The binder covered a mostly helical surface of a helix-turn-helix transcriptional regulator from Pseudomonadota. This surface combined the leucine-rich end of one helix, the loop and short helix that followed it, and a lysine- and arginine-bearing helix near the C-terminus. The binder was an antibody Fv, numbered here sequentially along each of its heavy and light chains.

Target sequence: MAKSYQIDDCPVARTLDLIGERWTLLLLRDLLLHGPRRFQDFQASLPGVAPNTLSARLKTMEDNGLVRREMYSERPPRLEYVLTDKGKSLGPVVKAMREWGSKHR

Starting design: VH: EVQLVESGGGLIQPGGSLRLSCVVSGFTVSSYDMSWIRQAPGKGLEWVSVIYISGSIYYADSVKGRFTISRDSSQNTLYLQMNSLRAEDTAVYYCARYYSYFGAWGQGTLVTVSS VL: DIQMTQSPSPLSASVGDRVTITCQASQDVALGFNWYQQKPGKAPKLLIHDIDLLAAGVPSRFSGSGSGTDFTFTISSLQPEDIATYYCQQGYNLPITFGGGTKVEIK

All structures were predicted, and every verdict on binding came from computation on those models rather than from experiment. At the outset, the heavy chain reached target Arg29, Leu33, His34 and the stretch from Arg38 to Ala44. The light chain lay across target Leu32 and Gly35 and the helix running from Lys88 to Glu99. Each mutant was built on the current lead, initially the starting design, and compared with it.

The first mutant combined light A30L and Y92K. Light Ala30 had rested against target Leu32, while light Tyr92 had touched Leu32, Gly35 and Lys88 and shared a backbone hydrogen bond with Gly35. With these swaps, the binder was predicted to grip the target worse. No reliable bound model emerged. Crowding at position 30 or a new positive charge near target Lys88 might have been responsible, but the two could not be separated.

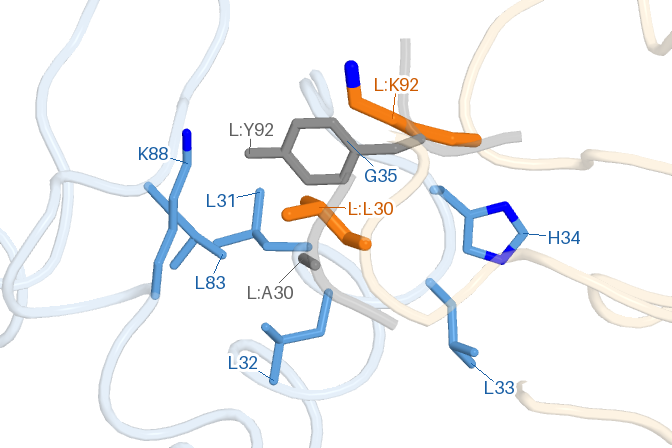
Light Y92K and A30L are shown near target Leu32, Gly35 and Lys88, with old side chains gray, new ones orange and target residues blue. Throughout, dashed lines are the polar contacts of just the one model drawn; some don't hold up in repeat predictions, and the text doesn't count them.

Light G32F replaced a glycine that had only grazed target Leu32 and Leu33. This variant showed reduced binding in the prediction, and its placement on the target was uncertain. The gap beside the glycine was probably too small for a phenyl ring.

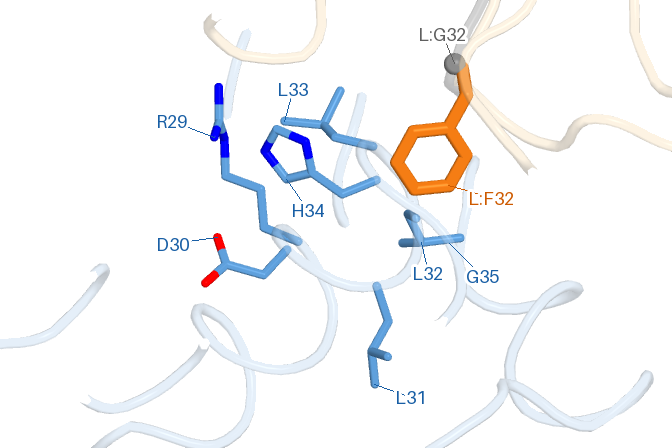
Light G32F is overlaid on the earlier design's pose, beside target Leu32 and Leu33.

Heavy Y58F was next paired with light L31F. Heavy Tyr58 had hydrogen-bonded to target Arg38, and light Leu31 had nestled against Leu32, Val94 and Lys95, bonding to Leu32 backbone to backbone. The computed effect on binding was unfavorable, with no dependable pose. One swap removed a hydroxyl and the other put a rigid ring into a close contact, so either could have done the harm.

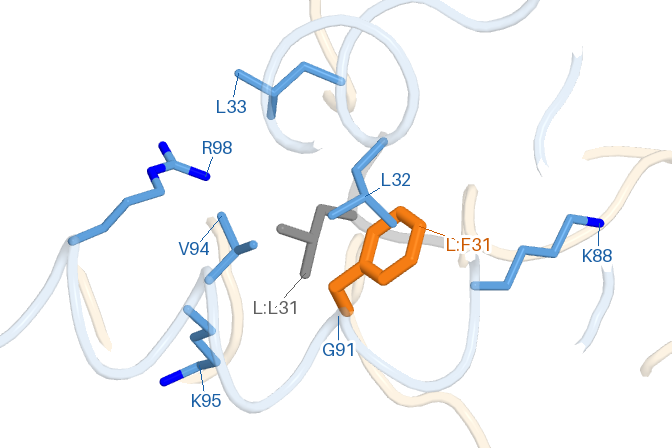
Light L31F is shown among target Leu32, Val94 and Lys95.

Light L53E put an acid in place of a leucine that had leaned on target Glu99. The predicted affinity roughly equalled that of the current lead. Light Glu53 formed a salt bridge with target Arg98, but that arginine had already been paired with light Asp50, and a further acid nearby may have had little to add.

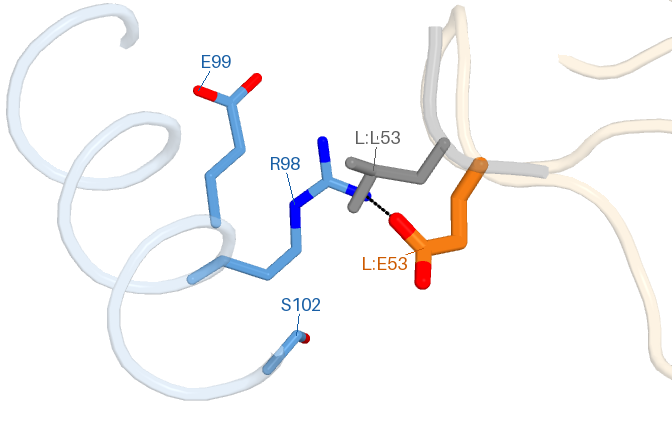
Light L53E is shown with target Arg98, Glu99 and Ser102.

Light Y92V shrank the tyrosine that had spanned target Leu32, Gly35 and Lys88. Once this swap was made, the binder was expected to bind less well, and the complex could not be modelled with confidence. A short, branched valine presumably could not cover the surface that the ring had.

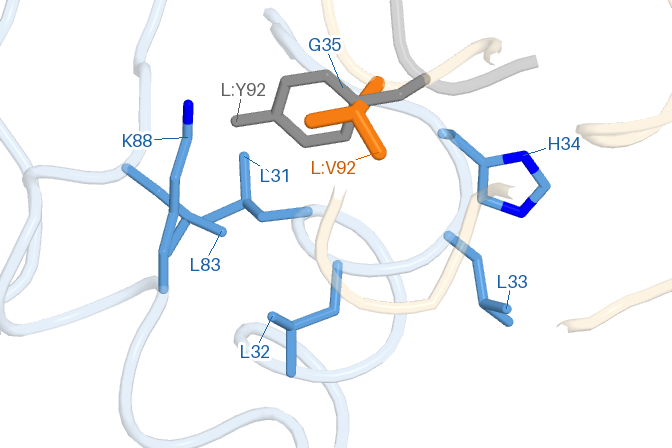
Light Y92V is shown near target Leu32, Gly35 and Lys88.

Heavy S56K came together with light L53V. Heavy Ser56 had made hydrogen bonds to target Arg38 and Gln40, and light Leu53 had contacted Glu99. The pair weakened predicted binding and left no trustworthy pose. A lysine facing target Arg38 was a plausible source of repulsion, although neither swap was tested alone.

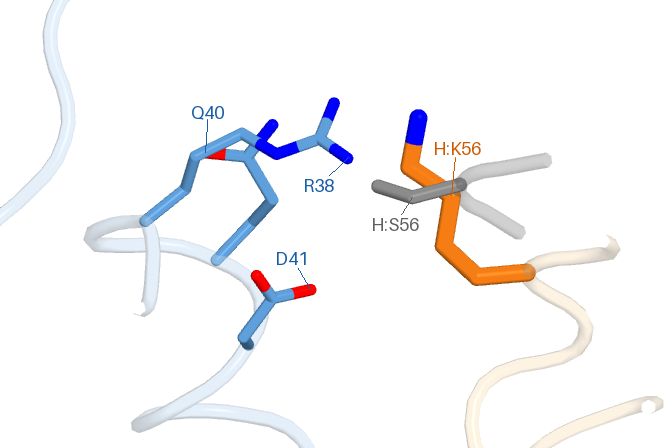
Heavy S56K is shown beside target Arg38, Gln40 and Asp41.

Light L53Y exchanged the same leucine, next to target Glu99, for an aromatic residue. With it, the modelled binder gripped the target about the same. Light Tyr53 hydrogen-bonded to target Ser102, and light Asp52 gained a salt bridge to Arg98, without any net benefit. Its tolerance of both glutamate and tyrosine suggested that position 53 lay at a roomy edge of the interface.

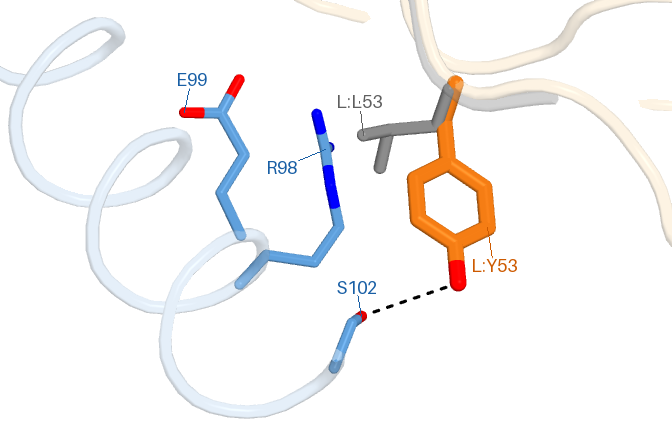
Light L53Y is shown with target Arg98, Glu99 and Ser102.

Light A30F enlarged the alanine that had sat against target Leu32. The variant showed reduced computed binding and could not be placed convincingly. As with the earlier mutant containing leucine here, the likeliest reading was that little more than a methyl group fitted.

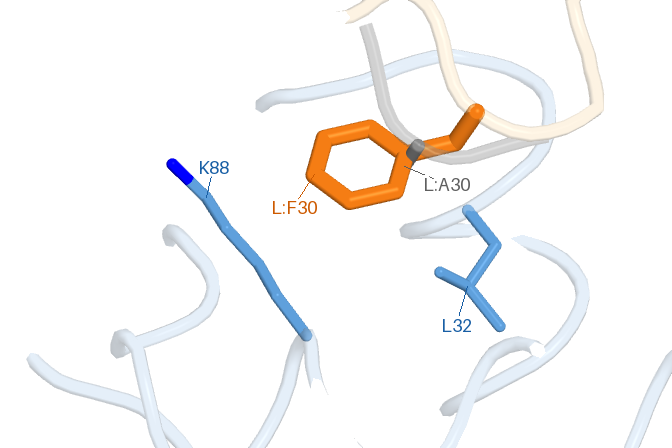
Light A30F is shown near target Leu32 and Lys88.

Heavy Y52E and light G32S altered two marginal contacts: heavy Tyr52 had scarcely reached target Arg37, and light Gly32 had brushed Leu32 and Leu33. Their predicted effect was favorable, and this mutant became the current lead. Heavy Glu52 made a salt bridge with Arg37, despite lying near the like charge of target Asp41. Light Ser32 pressed against Leu33 and hydrogen-bonded to its backbone, apparently fitting where phenylalanine had not. Light Asp28 and Leu31 also gained contact with target Lys88 and Gly91, respectively, while the heavy chain lost its contacts with Gln40 and Ala44. This comparison could not divide the credit between the swaps.

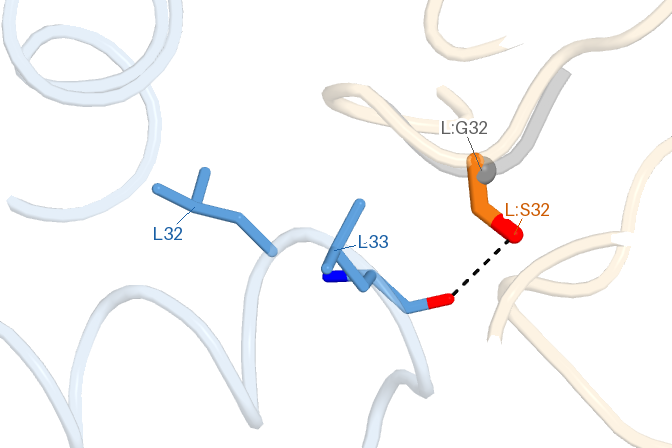
Light G32S is shown against target Leu32 and Leu33.

Light D50V removed an aspartate that had formed a salt bridge with target Arg98. The modelled affinity exceeded that of the current lead, and the swap was kept. Light Val50 settled against target Leu33, while light Leu53 drew away from Glu99. Beside an exposed leucine, a nonpolar contact was probably worth more than the ion pair, since a partly buried carboxylate pays a price for shedding water.

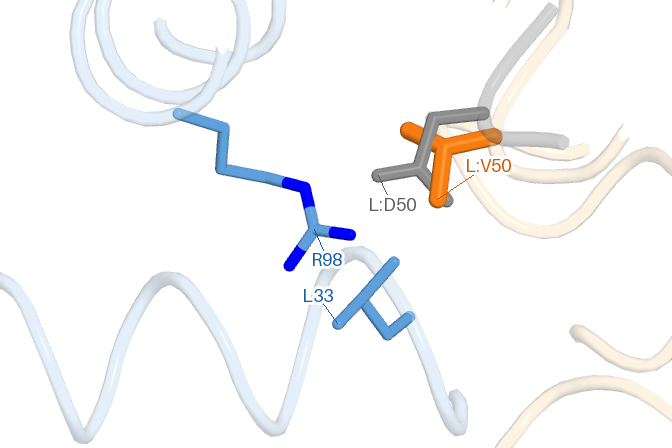
Light D50V is shown with target Leu33 and Arg98.

Light L53E was then revisited, with the leucine now only skirting target Arg98 and Glu99. When it was made in this background, the binder was predicted to bind better, and the mutant took over as the current lead. Light Glu53 bridged to both Lys95 and Arg98 of the target, though it lay close to Glu99. The same swap had been neutral while light Asp50 was present. Removing that acid had probably freed Arg98 for a new partner and eased the local crowding of negative charge.

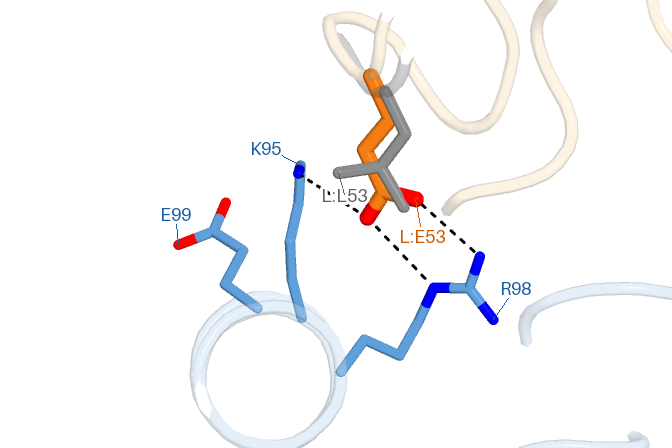
Light L53E is shown among target Lys95, Arg98 and Glu99.

Light D52Y replaced an aspartate that had paired with target Lys95 while sitting near the like-charged Glu99. The swap sharply weakened predicted binding. Light Tyr52 still lay against Lys95, but its position's salt bridge was gone, as were the contacts of light Leu31 and Glu53 with that lysine. The aspartate seemed to have held Lys95 in place for its neighbours, a role that outweighed any repulsion from Glu99.

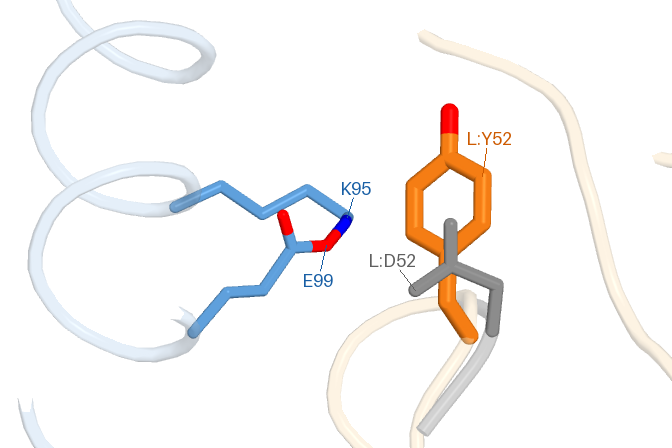
Light D52Y is shown with target Lys95 and Glu99.

Light V50D and Y92F were introduced together. Light Val50 had been touching target Leu33 and Arg98, and light Tyr92 had been touching Gly35 and Lys88. With both swaps, the binder was computed to grip the target far worse. Light Asp50 recovered its bridge to Arg98, and light Phe92 contacted Leu32, Gly35, Leu83 and Lys88. However, light Glu53 lost its bridge to Lys95, light Asp28 its backbone bond to Lys88, and light Leu31 its contact with Gly91. The earlier gain from valine cast suspicion on the restored aspartate, but the missing tyrosine hydroxyl may also have mattered.

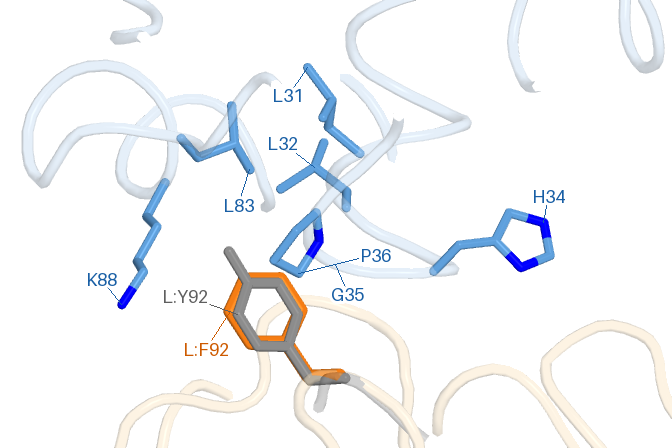
Light Y92F is shown near target Leu32, Gly35, Leu83 and Lys88.

Heavy S100F enlarged a serine in the third heavy-chain binding loop that had been lying against target Leu33. This variant showed improved predicted binding and became the current lead. Heavy Phe100 spread across target Arg29, Leu33 and His34. Heavy Asp33 also gained a hydrogen bond to His34 and heavy Ile53 returned to Ala44, although light Asp28 gave up its backbone bond to Lys88. The ring probably filled space the serine had left open, burying more of Leu33.

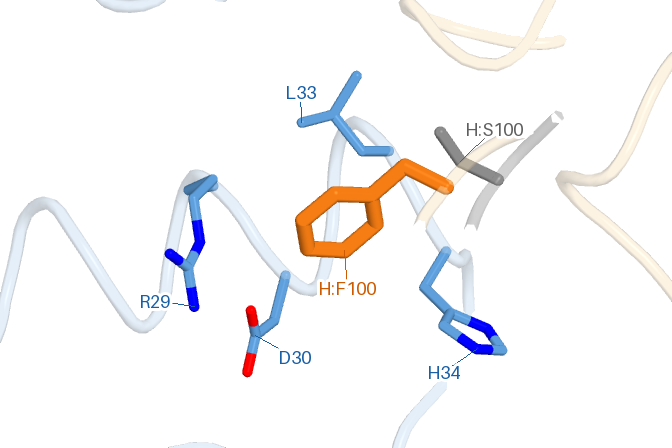
Heavy S100F is shown against target Arg29, Leu33 and His34.

Light A30G removed the methyl group that had contacted target Leu32. Its modelled effect on binding was unfavorable. Light Gly30 hardly reached the leucine, and light Tyr92 traded a contact with target Pro36 for one with Leu32. Since both smaller and larger residues had fared worse, alanine appeared to match the available space, and glycine may also have loosened the loop.

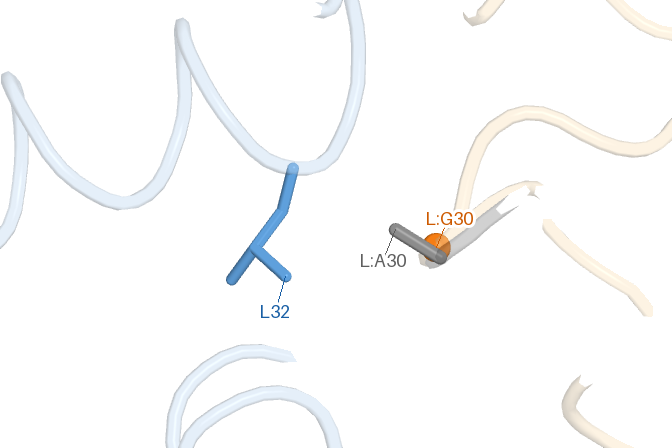
Light A30G is shown beside target Leu32.

Light D28G and Y92L changed two residues that had both rested on target Lys88, the tyrosine also covering Gly35 and Pro36. The predicted affinity trailed far behind that of the current lead. Light Gly28 was almost out of reach of Lys88, and light Leu92 retained only Gly35. Uncovering the lysine from both sides likely explained the drop, though the share of each swap was unknown.

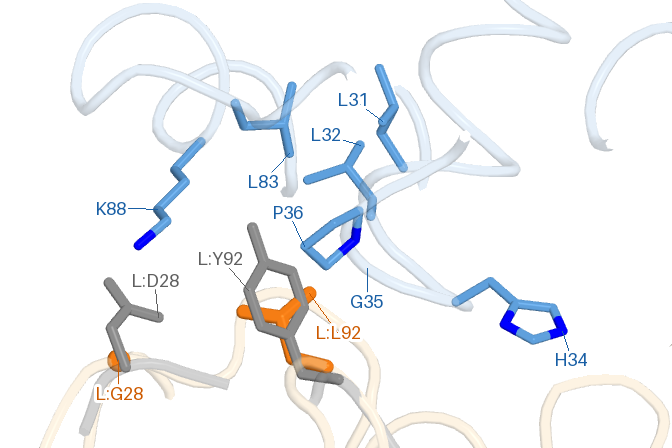
Light Y92L and D28G are shown near target Gly35, Pro36 and Lys88.

Light L31V shortened a leucine that had lain among target Leu32, Leu33, Gly91 and Lys95 and bonded to the backbone of Leu32. After this swap, the binder was expected to bind worse. Light Val31 touched the same residues but lacked the backbone hydrogen bond. Light Val50 gained a backbone bond to Lys95, and heavy Ile53 slipped off Ala44. Valine branches close to the main chain, which may have disturbed the pairing with Leu32 while filling the site less fully.

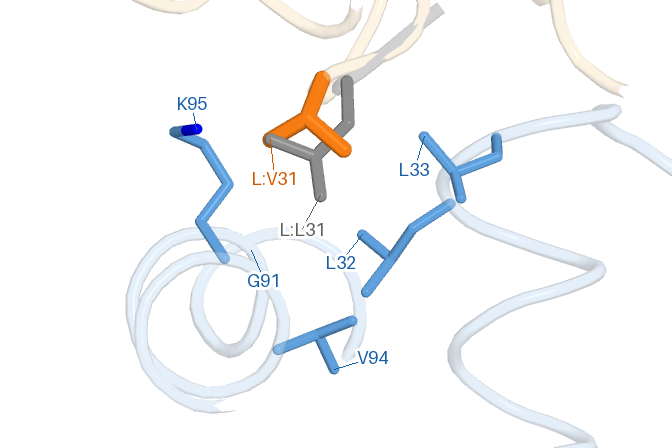
Light L31V is shown among target Leu32, Leu33, Gly91 and Lys95.

Light S32G reverted a serine that had been hydrogen-bonded to the backbones of target Leu32 and Leu33 and in contact with the latter. The swap weakened computed binding. The glycine kept only a glancing contact with both leucines, while light Tyr92 left target Pro36 and made a backbone bond with Gly35. This isolated a contribution from the serine, most likely through its hydrogen bonds, but left that of heavy Glu52 unresolved.

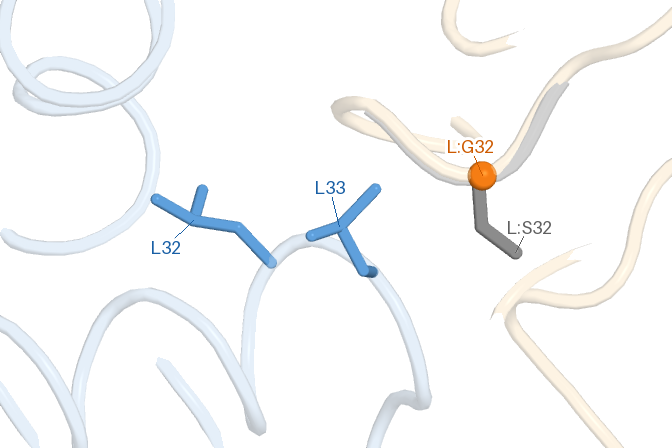
Light S32G is shown beside target Leu32 and Leu33.

The best design overall was therefore the lead obtained with heavy S100F, which also carried heavy Y52E and light G32S, D50V and L53E. It was predicted to bind far better than the starting design, and its interface was modelled with confidence.

Final design: VH: EVQLVESGGGLIQPGGSLRLSCVVSGFTVSSYDMSWIRQAPGKGLEWVSVIEISGSIYYADSVKGRFTISRDSSQNTLYLQMNSLRAEDTAVYYCARYYFYFGAWGQGTLVTVSS VL: DIQMTQSPSPLSASVGDRVTITCQASQDVALSFNWYQQKPGKAPKLLIHVIDELAAGVPSRFSGSGSGTDFTFTISSLQPEDIATYYCQQGYNLPITFGGGTKVEIK

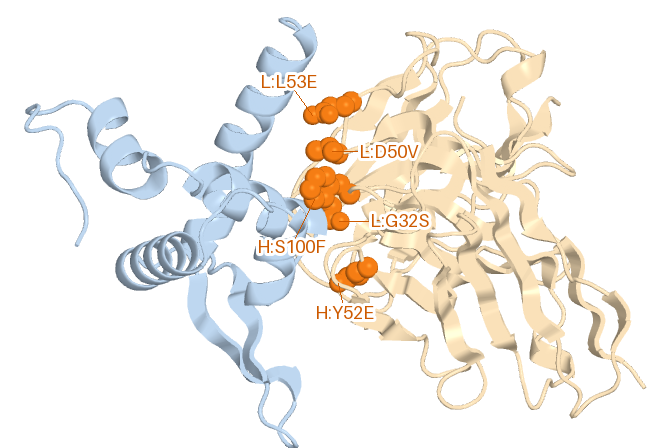
The whole final complex is shown with the target pale blue, the binder pale orange and the side chains that differ from the start as orange spheres.

Taken together, the predictions favored a closely fitted core around target Leu32 and Leu33. The light chain supplied it with a small alanine at position 30, a leucine at 31, a serine able to reach the target backbone at 32 and a nonpolar valine at 50, while an aromatic ring at heavy 100 extended it over Arg29 and His34. Acids were favored beside this core, at light 52 and 53, facing target Lys95 and Arg98. Tyrosine remained the preferred residue at light 92, covering Gly35, Pro36 and, with light Asp28, Lys88. Heavy Glu52 and Ser56 offered plausible partners for Arg37 and Arg38, though neither was tested in isolation. The models argued against bulky rings or glycine at light 30 and 32, valine at light 31 or 92, an acid at light 50 beside Leu33, and giving up the charge at light 52.